Client: The site on this DUF2513 domain-containing protein is mostly helical, and it mixes aspartates, asparagines and a lysine with a greasy C-terminal stretch. How does a nanobody cover the hydrocarbon without burying polar groups unpaired?

The target: MKRDFDLIRNILLQIEASTSTNLTIGNFIELAPENILAYHIHLIYEAGFIEAYDITCIGNNYPMYQIQWLTNAGHDYLDAVRNDNIWKDTKDNLLKIGGSASLEVIKTIASNIALKIIGL

The starting nanobody: EVQLVESGGGLVQPGRSLTLSCAASGFDVRYSLMGWYRQAPGKQRELVAAIIGNAFGVADSVKGRFTISRDNAKNSIYLQMNSLRPEDTALYYCARILNPYNDDTDVWGQGTQVTVSS

Structure prediction before any mutation:
């Protein structure tokens, strides 16, 4: 499975917008198929962007989480990429360097685009 | 209530240095696009420097002389101004920029005067 950075951004936006501290994969089913969602939620957890409980049971094919909230690192990433125009330009720059990078590199690209837009 | 308070302005001789401070309340500067602007008499307000996350930049007119920084513990941003020139004389403002594409700045400080003169 390839990382889908649009999906990562959309999951983070939905977590931020939620008033619940008890989100599970079922809260995101409209965004992608379950196996793709489980993979991306695991990547978000591995990156340290969410506080969550591991609720994986015997018989689950993927790690399963009960998501509480975004961490400070998750907020920092989301704030860099939340603006639709900045995100579009970030993806365009990402394509120029091969279409994939670490989340830290993507955050850096988005932050530098924001500075460029204001004339710096 | 969201507020920005600038300080550190004054009268200085050409070639000297000055540090401006901007204390924020009501929001976290760590997660915001923050900028320093200046307005000289009879001129339009211009962006001098900005910081977001670990990225920062300064205007070409002050490149190599001015540096912007942030102290998350004090919820503050700073403008270090070195090698000051008479043309740097202006009222300096701290601002939070909501949308860089629309120049949508939602909060301004009162400003702090910097005068560079013999």

Consultant: We can compare variants, numbering each chain sequentially rather than by an antibody scheme. All structures here are modeled, and their effects on binding are estimates that no experiment has tested.

At the start, binder Leu33, Leu47, Ile52, Ala55 and Pro100 cover the target's C-terminal stretch, from Ser111 to Leu120. Binder Tyr31 hydrogen-bonds to target Asn72, and binder Tyr101 to target Asp89 and the Asn85 backbone.

Client: What happens with Ala55 to Gln, Gly57 to Thr and Ala59 to Tyr in CDR2, plus Tyr101 to Met in CDR3?

Consultant: Predicted affinity falls, and no reliable pose emerges. Methionine cannot reproduce the hydrogen bonds of Tyr101 or its ring against target Ile86 and Ile117, although the three bulkier CDR2 residues could also be responsible.

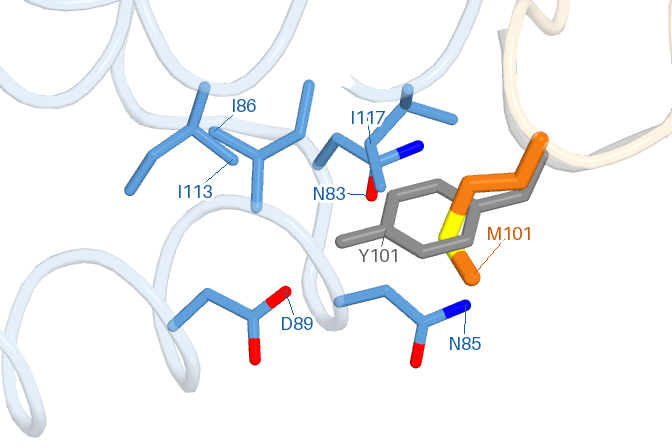
Tyr101 to Met, overlaid on the earlier pose near target Asn85, Ile86, Asp89 and Ile117, with the old side chain gray, the new one orange and target residues blue. Only one of the repeated predictions is pictured each time, with dashes for its possible hydrogen bonds; some don't hold up in repeat predictions, and the text doesn't count them.

Client: And Arg30 to Thr and Tyr31 to Asn in CDR1, with Ala50 to Val and Ala55 to His in CDR2?

Consultant: Predicted binding is weaker. Asparagine is shorter than the tyrosine that reaches target Asn72 and Asp76, and histidine adds bulk beside target Ser111. The pose is too uncertain to single out a cause.

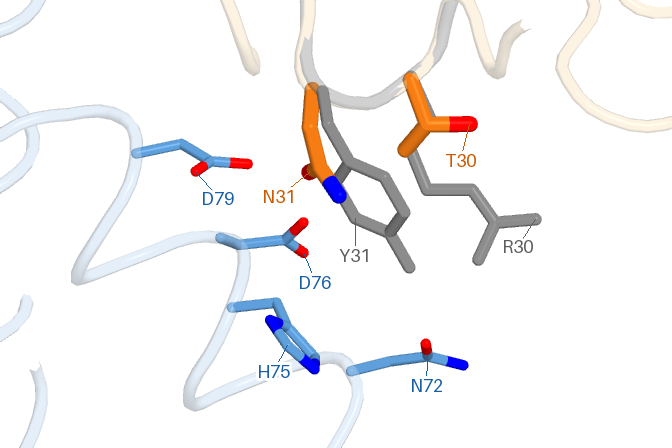
Tyr31 to Asn and Arg30 to Thr, overlaid on the earlier pose near target Asn72 and Asp76.

Client: What about Leu33 to Asn, Ala55 to Val, Gly57 to Ala and Tyr101 to Lys?

Consultant: This is expected to be a weaker binder. Its placement is unresolved, but Leu33 originally rests on target Ile118, and Tyr101 on target Ile86 and Ile117. An amide and a charge probably suit those greasy partners poorly.

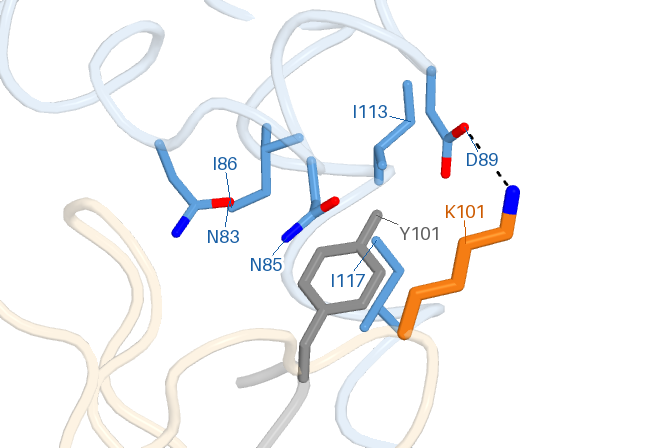
Tyr101 to Lys near target Ile86, Asp89 and Ile117.

Client: Suppose we take Arg30 to Tyr, Tyr31 to Asn, Ala50 to Val and Pro100 to Val?

Consultant: Predicted affinity is lower, with no dependable pose. Pro100 lies against target Ile117, and its ring restrains the backbone, so valine might loosen CDR3. The other substitutions prevent a firm assignment.

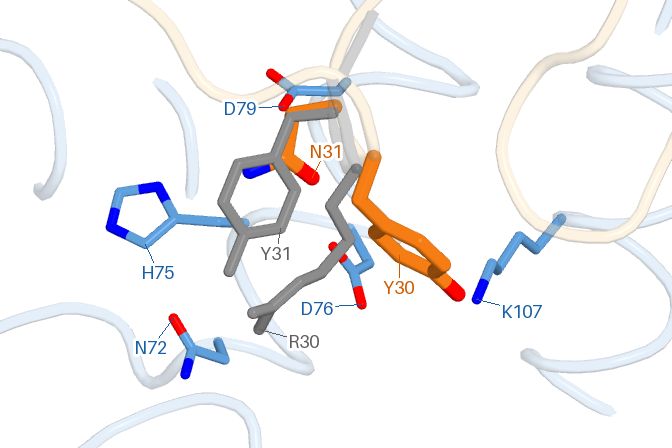
Tyr31 to Asn and Arg30 to Tyr, overlaid on the earlier pose near target Asn72 and Asp76.

Client: How do Ala50 to Trp, Ala55 to Ser, Gly57 to Phe and Ile97 to Phe fare?

Consultant: The variant is inferior by the score. Binder positions 50, 57 and 97 originally just graze the target's Leu115, Ile118 and Leu120 patch. Three aromatic rings may overfill that space, though there is no trustworthy pose to confirm it.

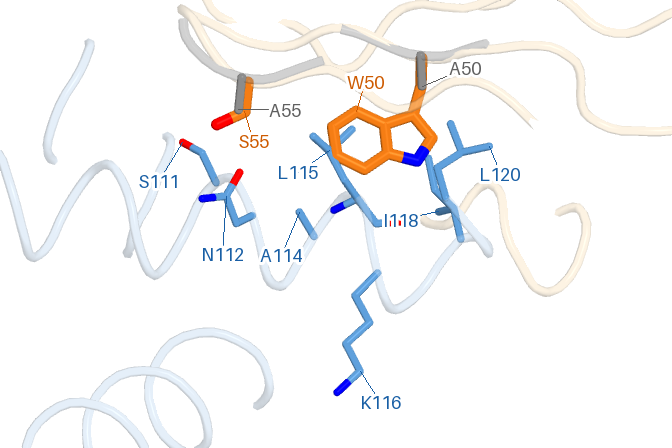
Ala55 to Ser and Ala50 to Trp, overlaid on the earlier pose near target Ser111, Leu115 and Ile118.

Client: What of Tyr31 to Phe with Ile97 to Val?

Consultant: Predicted affinity is essentially unchanged, so the start remains the running best. Phe31 loses the hydrogen bond to target Asn72 but lies against it and Asp76, suggesting that the hydroxyl contributes little. Val97, like isoleucine, only brushes target Ile118.

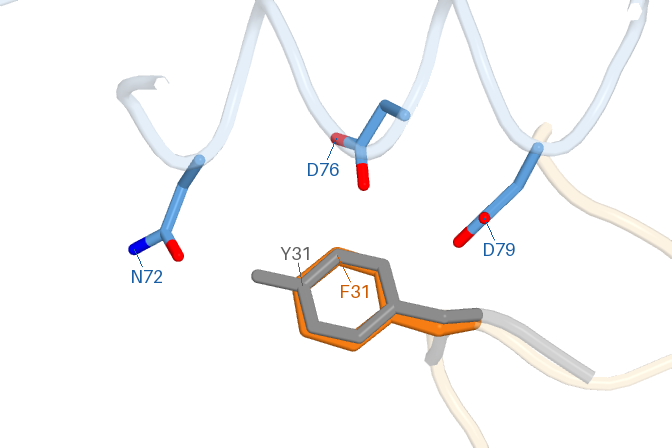
Tyr31 to Phe near target Asn72, Asp76 and Asp79.

Client: And Ile52 to Val, Ala55 to Val and Gly57 to Arg in CDR2, with Thr105 to Lys in CDR3?

Consultant: Predicted affinity rises, and all four carry forward. Where glycine offers almost nothing, Arg57 lays its chain along target Leu115 and Leu120 and hydrogen-bonds to Asn112 and the Leu120 backbone. A hydrocarbon stem with a polar tip plausibly suits this mixed surface. Val55 adds contact with target Leu115, Val52 keeps its partners, and Lys105 has no settled one. The gain comes despite Tyr101 losing its bond to target Asp89.

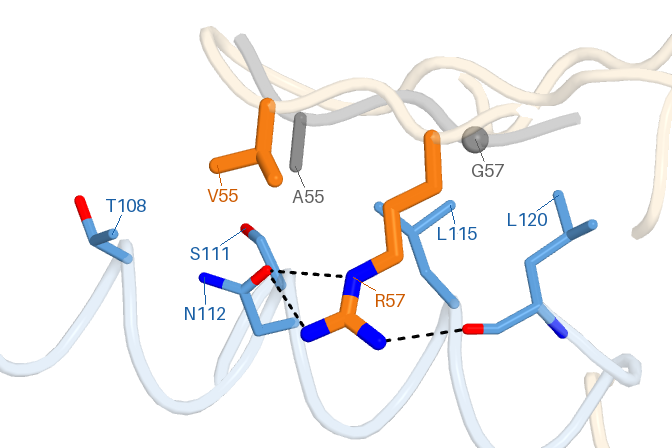
Ala55 to Val and Gly57 to Arg near target Ser111, Asn112, Leu115 and Leu120.

Client: From there, what about Ala50 to Met, Arg57 to Leu, Pro100 to Val and Tyr101 to Met?

Consultant: Predicted binding is far weaker, and the variant cannot be placed reliably. Leucine cannot make the hydrogen bonds of Arg57, and both CDR3 rings that meet target Ile117 disappear. Disturbing two contact regions at once may explain the size of the drop.

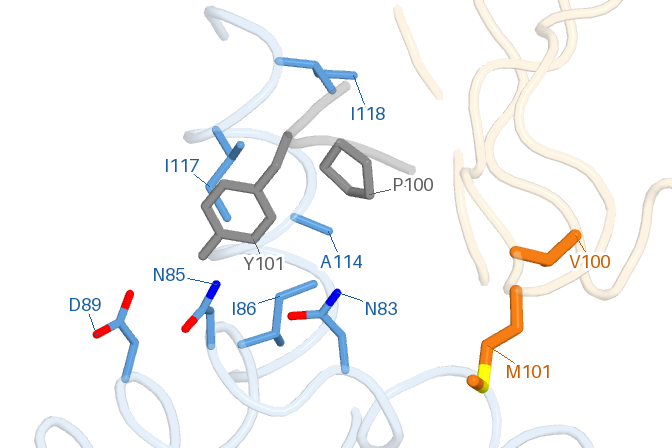
Tyr101 to Met and Pro100 to Val, overlaid on the earlier pose near target Ile86, Ile117 and Ile118.

Client: How about Tyr31 to Ile, Leu33 to Val, Val52 to Ile and Tyr101 to Phe?

Consultant: Predicted affinity falls sharply. Ile31 lets go of target Asn72 and Asp76, and the shorter Val33 scarcely reaches target Ile118. Phe101 keeps target Asn83 and Ile86 but loses Asn85 and Ile117, while Ile52 retains its partners. Thinner packing in CDR1 and CDR3 is a likely cause.

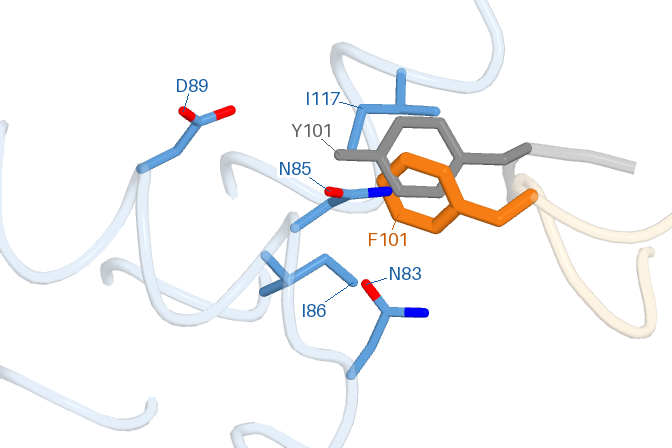
Tyr101 to Phe near target Asn83, Asn85, Ile86 and Ile117.

Client: What do Tyr31 to Gly and, in CDR2, Asn54 to Asp do?

Consultant: Predicted affinity is much higher, making this the running best. Asn54 hardly engages the target, whereas Asp54 forms a salt bridge with target Lys107, despite the like charge of nearby Glu104. Gly31 gives up the tyrosine's hold, but binder Arg30 now settles against target Asn72 and Asp76. The charge pair, the freed space or both could account for the gain.

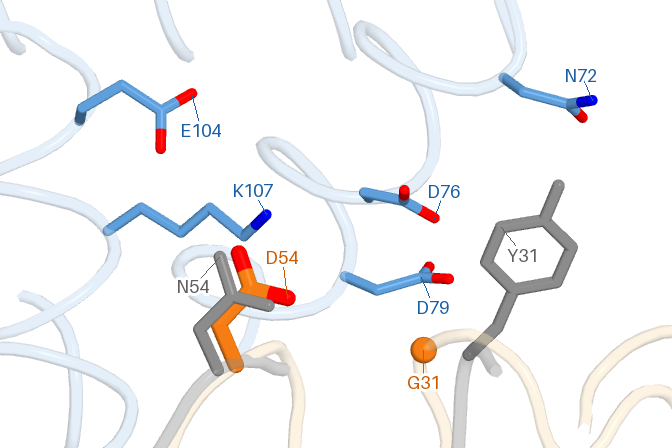
Tyr31 to Gly and Asn54 to Asp near target Asn72, Asp76, Glu104 and Lys107.

Client: Then Leu33 to Tyr in CDR1, Gly53 to Val in CDR2, and Asn99 to Asp and Asp106 to Asn in CDR3?

Consultant: This is expected to be a stronger binder, and all four join the running best. Tyr33 trades leucine's contact with target Ile118 for packing against Asp79 and a hydrogen bond to its backbone. Val53 reaches target Asp76, Asp79 and Ala80, where glycine makes no lasting contact. These two seem the likeliest contributors, since neither CDR3 substitution engages the target consistently.

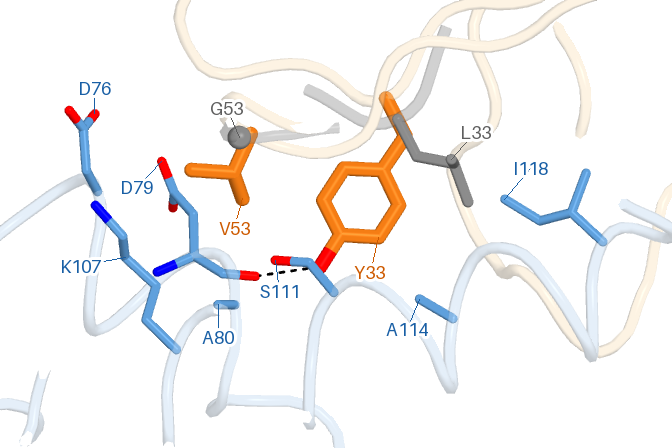
Leu33 to Tyr and Gly53 to Val near target Asp76, Asp79, Ala80 and Ile118.

Client: What follows from Tyr33 to Phe, Val55 to Ile, Arg57 to Tyr and Pro100 to Leu?

Consultant: The variant is far inferior by the score, and its pose is uncertain. It removes the hydroxyl available to target Asp79, the arginine bonded to target Asn112, and the proline against target Ile117 and Ile118. Hydrophobic bulk apparently cannot replace that combination.

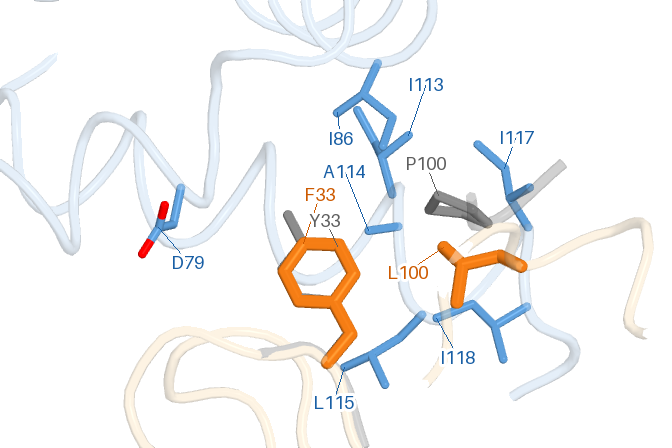
Tyr33 to Phe and Pro100 to Leu, overlaid on the earlier pose near target Asp79, Ile117 and Ile118.

Client: And Gly31 to Asn, Tyr33 to Leu, Val58 to Thr and Asp99 to Asn?

Consultant: Predicted binding is much weaker. Leu33 returns to target Ile118, abandoning the Asp79 backbone bond, and binder Leu47, Val52 and Val53 each lose some packing. The other substituted residues touch the target faintly or not at all, which points to position 33 without isolating it.

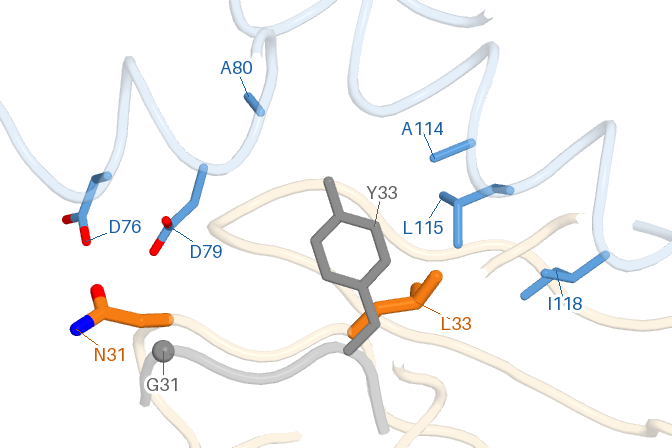
Tyr33 to Leu and Gly31 to Asn near target Asp76, Asp79 and Ile118.

Client: What about Arg30 to Phe with Tyr101 to Asn?

Consultant: Predicted affinity falls steeply, leaving no credible pose. In the running best, Arg30 forms a salt bridge with target Asp76, and Tyr101 covers target Asn85, Ile86 and Ile117. Phenylalanine lacks the charge and asparagine the broad ring, so either loss could matter.

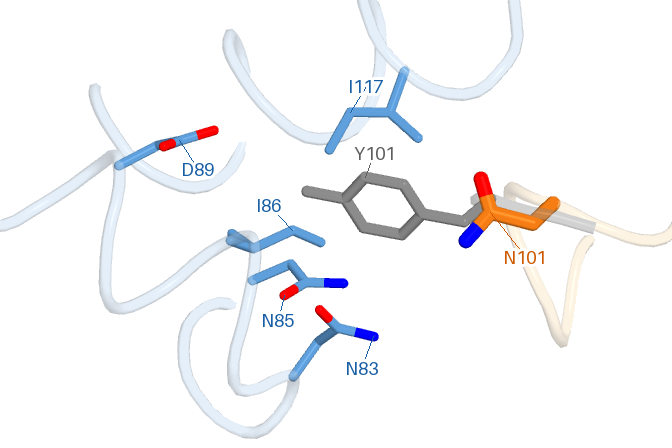
Tyr101 to Asn near target Asn85, Ile86 and Ile117.

Client: Suppose Gly31 to Lys, Val55 to His, Val58 to Leu and Tyr101 to Phe?

Consultant: Predicted affinity is lower. His55 keeps target Ser111 but exchanges Leu115 for Thr108, perhaps sacrificing useful hydrophobic contact. Phe101 retains the tyrosine's partners, and Lys31 and Leu58 merely skim the surface, so the contacts offer little further explanation.

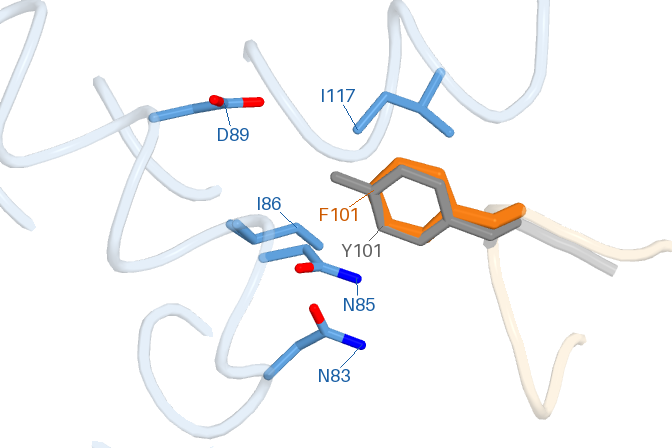
Tyr101 to Phe near target Asn85, Ile86 and Ile117.

Client: How do Arg30 to Ser, Tyr33 to Phe, Val53 to Ile and Val58 to Ser compare?

Consultant: That variant is expected to be a weaker binder. Ser30 loses the salt bridge to target Asp76, and Phe33 leaves target Asp79 for Ala114. Ile53 keeps valine's partners, but neighboring Asp54 loses its bridge to target Lys107. The missing polar links probably matter more than peripheral Ser58.

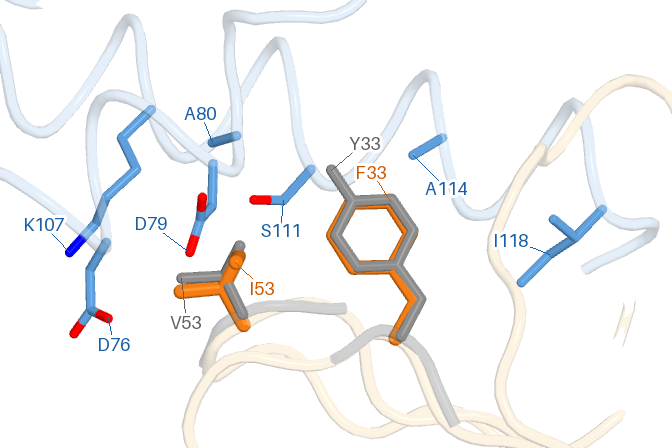
Val53 to Ile and Tyr33 to Phe near target Asp79, Ala80, Lys107 and Ala114.

Client: And Arg30 to Ser and Val53 to Ile with Val58 to Tyr and Asn106 to Ile?

Consultant: Predicted affinity is far lower. The bridge to target Asp76 goes again, and Tyr33, though unchanged, loses its bond to the target's Asp79 backbone. Tyr101 regains its bond to target Asp89, evidently without compensating. Tyr58 and Ile106 make little or no contact, so why this drop is so large is unclear.

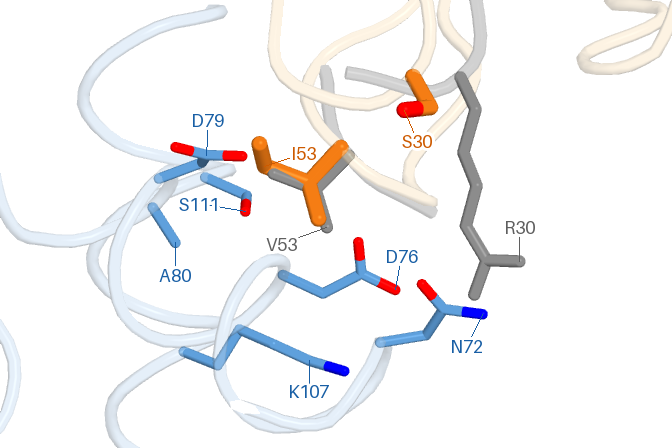
Val53 to Ile and Arg30 to Ser near target Asn72, Asp76, Asp79 and Ala80.

Client: Which design comes out best overall?

Consultant: The one carrying Gly31, Tyr33, Val52, Val53, Asp54, Val55, Arg57, Asp99, Lys105 and Asn106. Its predicted binding is far stronger than the start's, and its interface is modeled with confidence.

Its sequence: EVQLVESGGGLVQPGRSLTLSCAASGFDVRGSYMGWYRQAPGKQRELVAAIVVDVFRVADSVKGRFTISRDNAKNSIYLQMNSLRPEDTALYYCARILDPYNDDKNVWGQGTQVTVSS

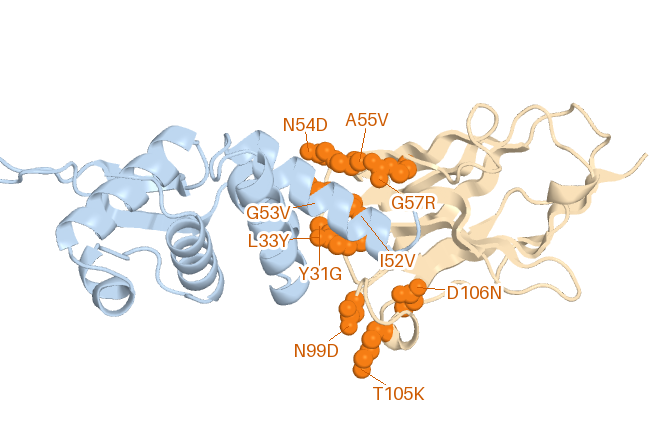
The whole final complex, with the target pale blue, the binder pale orange and side chains that differ from the start as orange spheres.

Client: So what does this target want from a binder?

Consultant: The predictions favor compact hydrophobic packing bordered by matched polar groups. Binder Leu47, Val52, Val55, Ile97 and Pro100 cover the target's C-terminal stretch, Val53 sits by target Ala80, and an aromatic ring at 101 spans target Ile86 and Ile117. Around them, binder Arg30 pairs with target Asp76 and binder Asp54 with target Lys107. Tyr33 bonds to the target's Asp79 backbone, while Arg57 lies along the target's leucines and bonds to its Asn112. Binder position 31 needs no side chain.

The predictions disfavor variants that strip those polar links, replace Pro100, remove the ring at 101, or enlarge Ala50. Because the substitutions come in groups, each of these preferences remains an inference.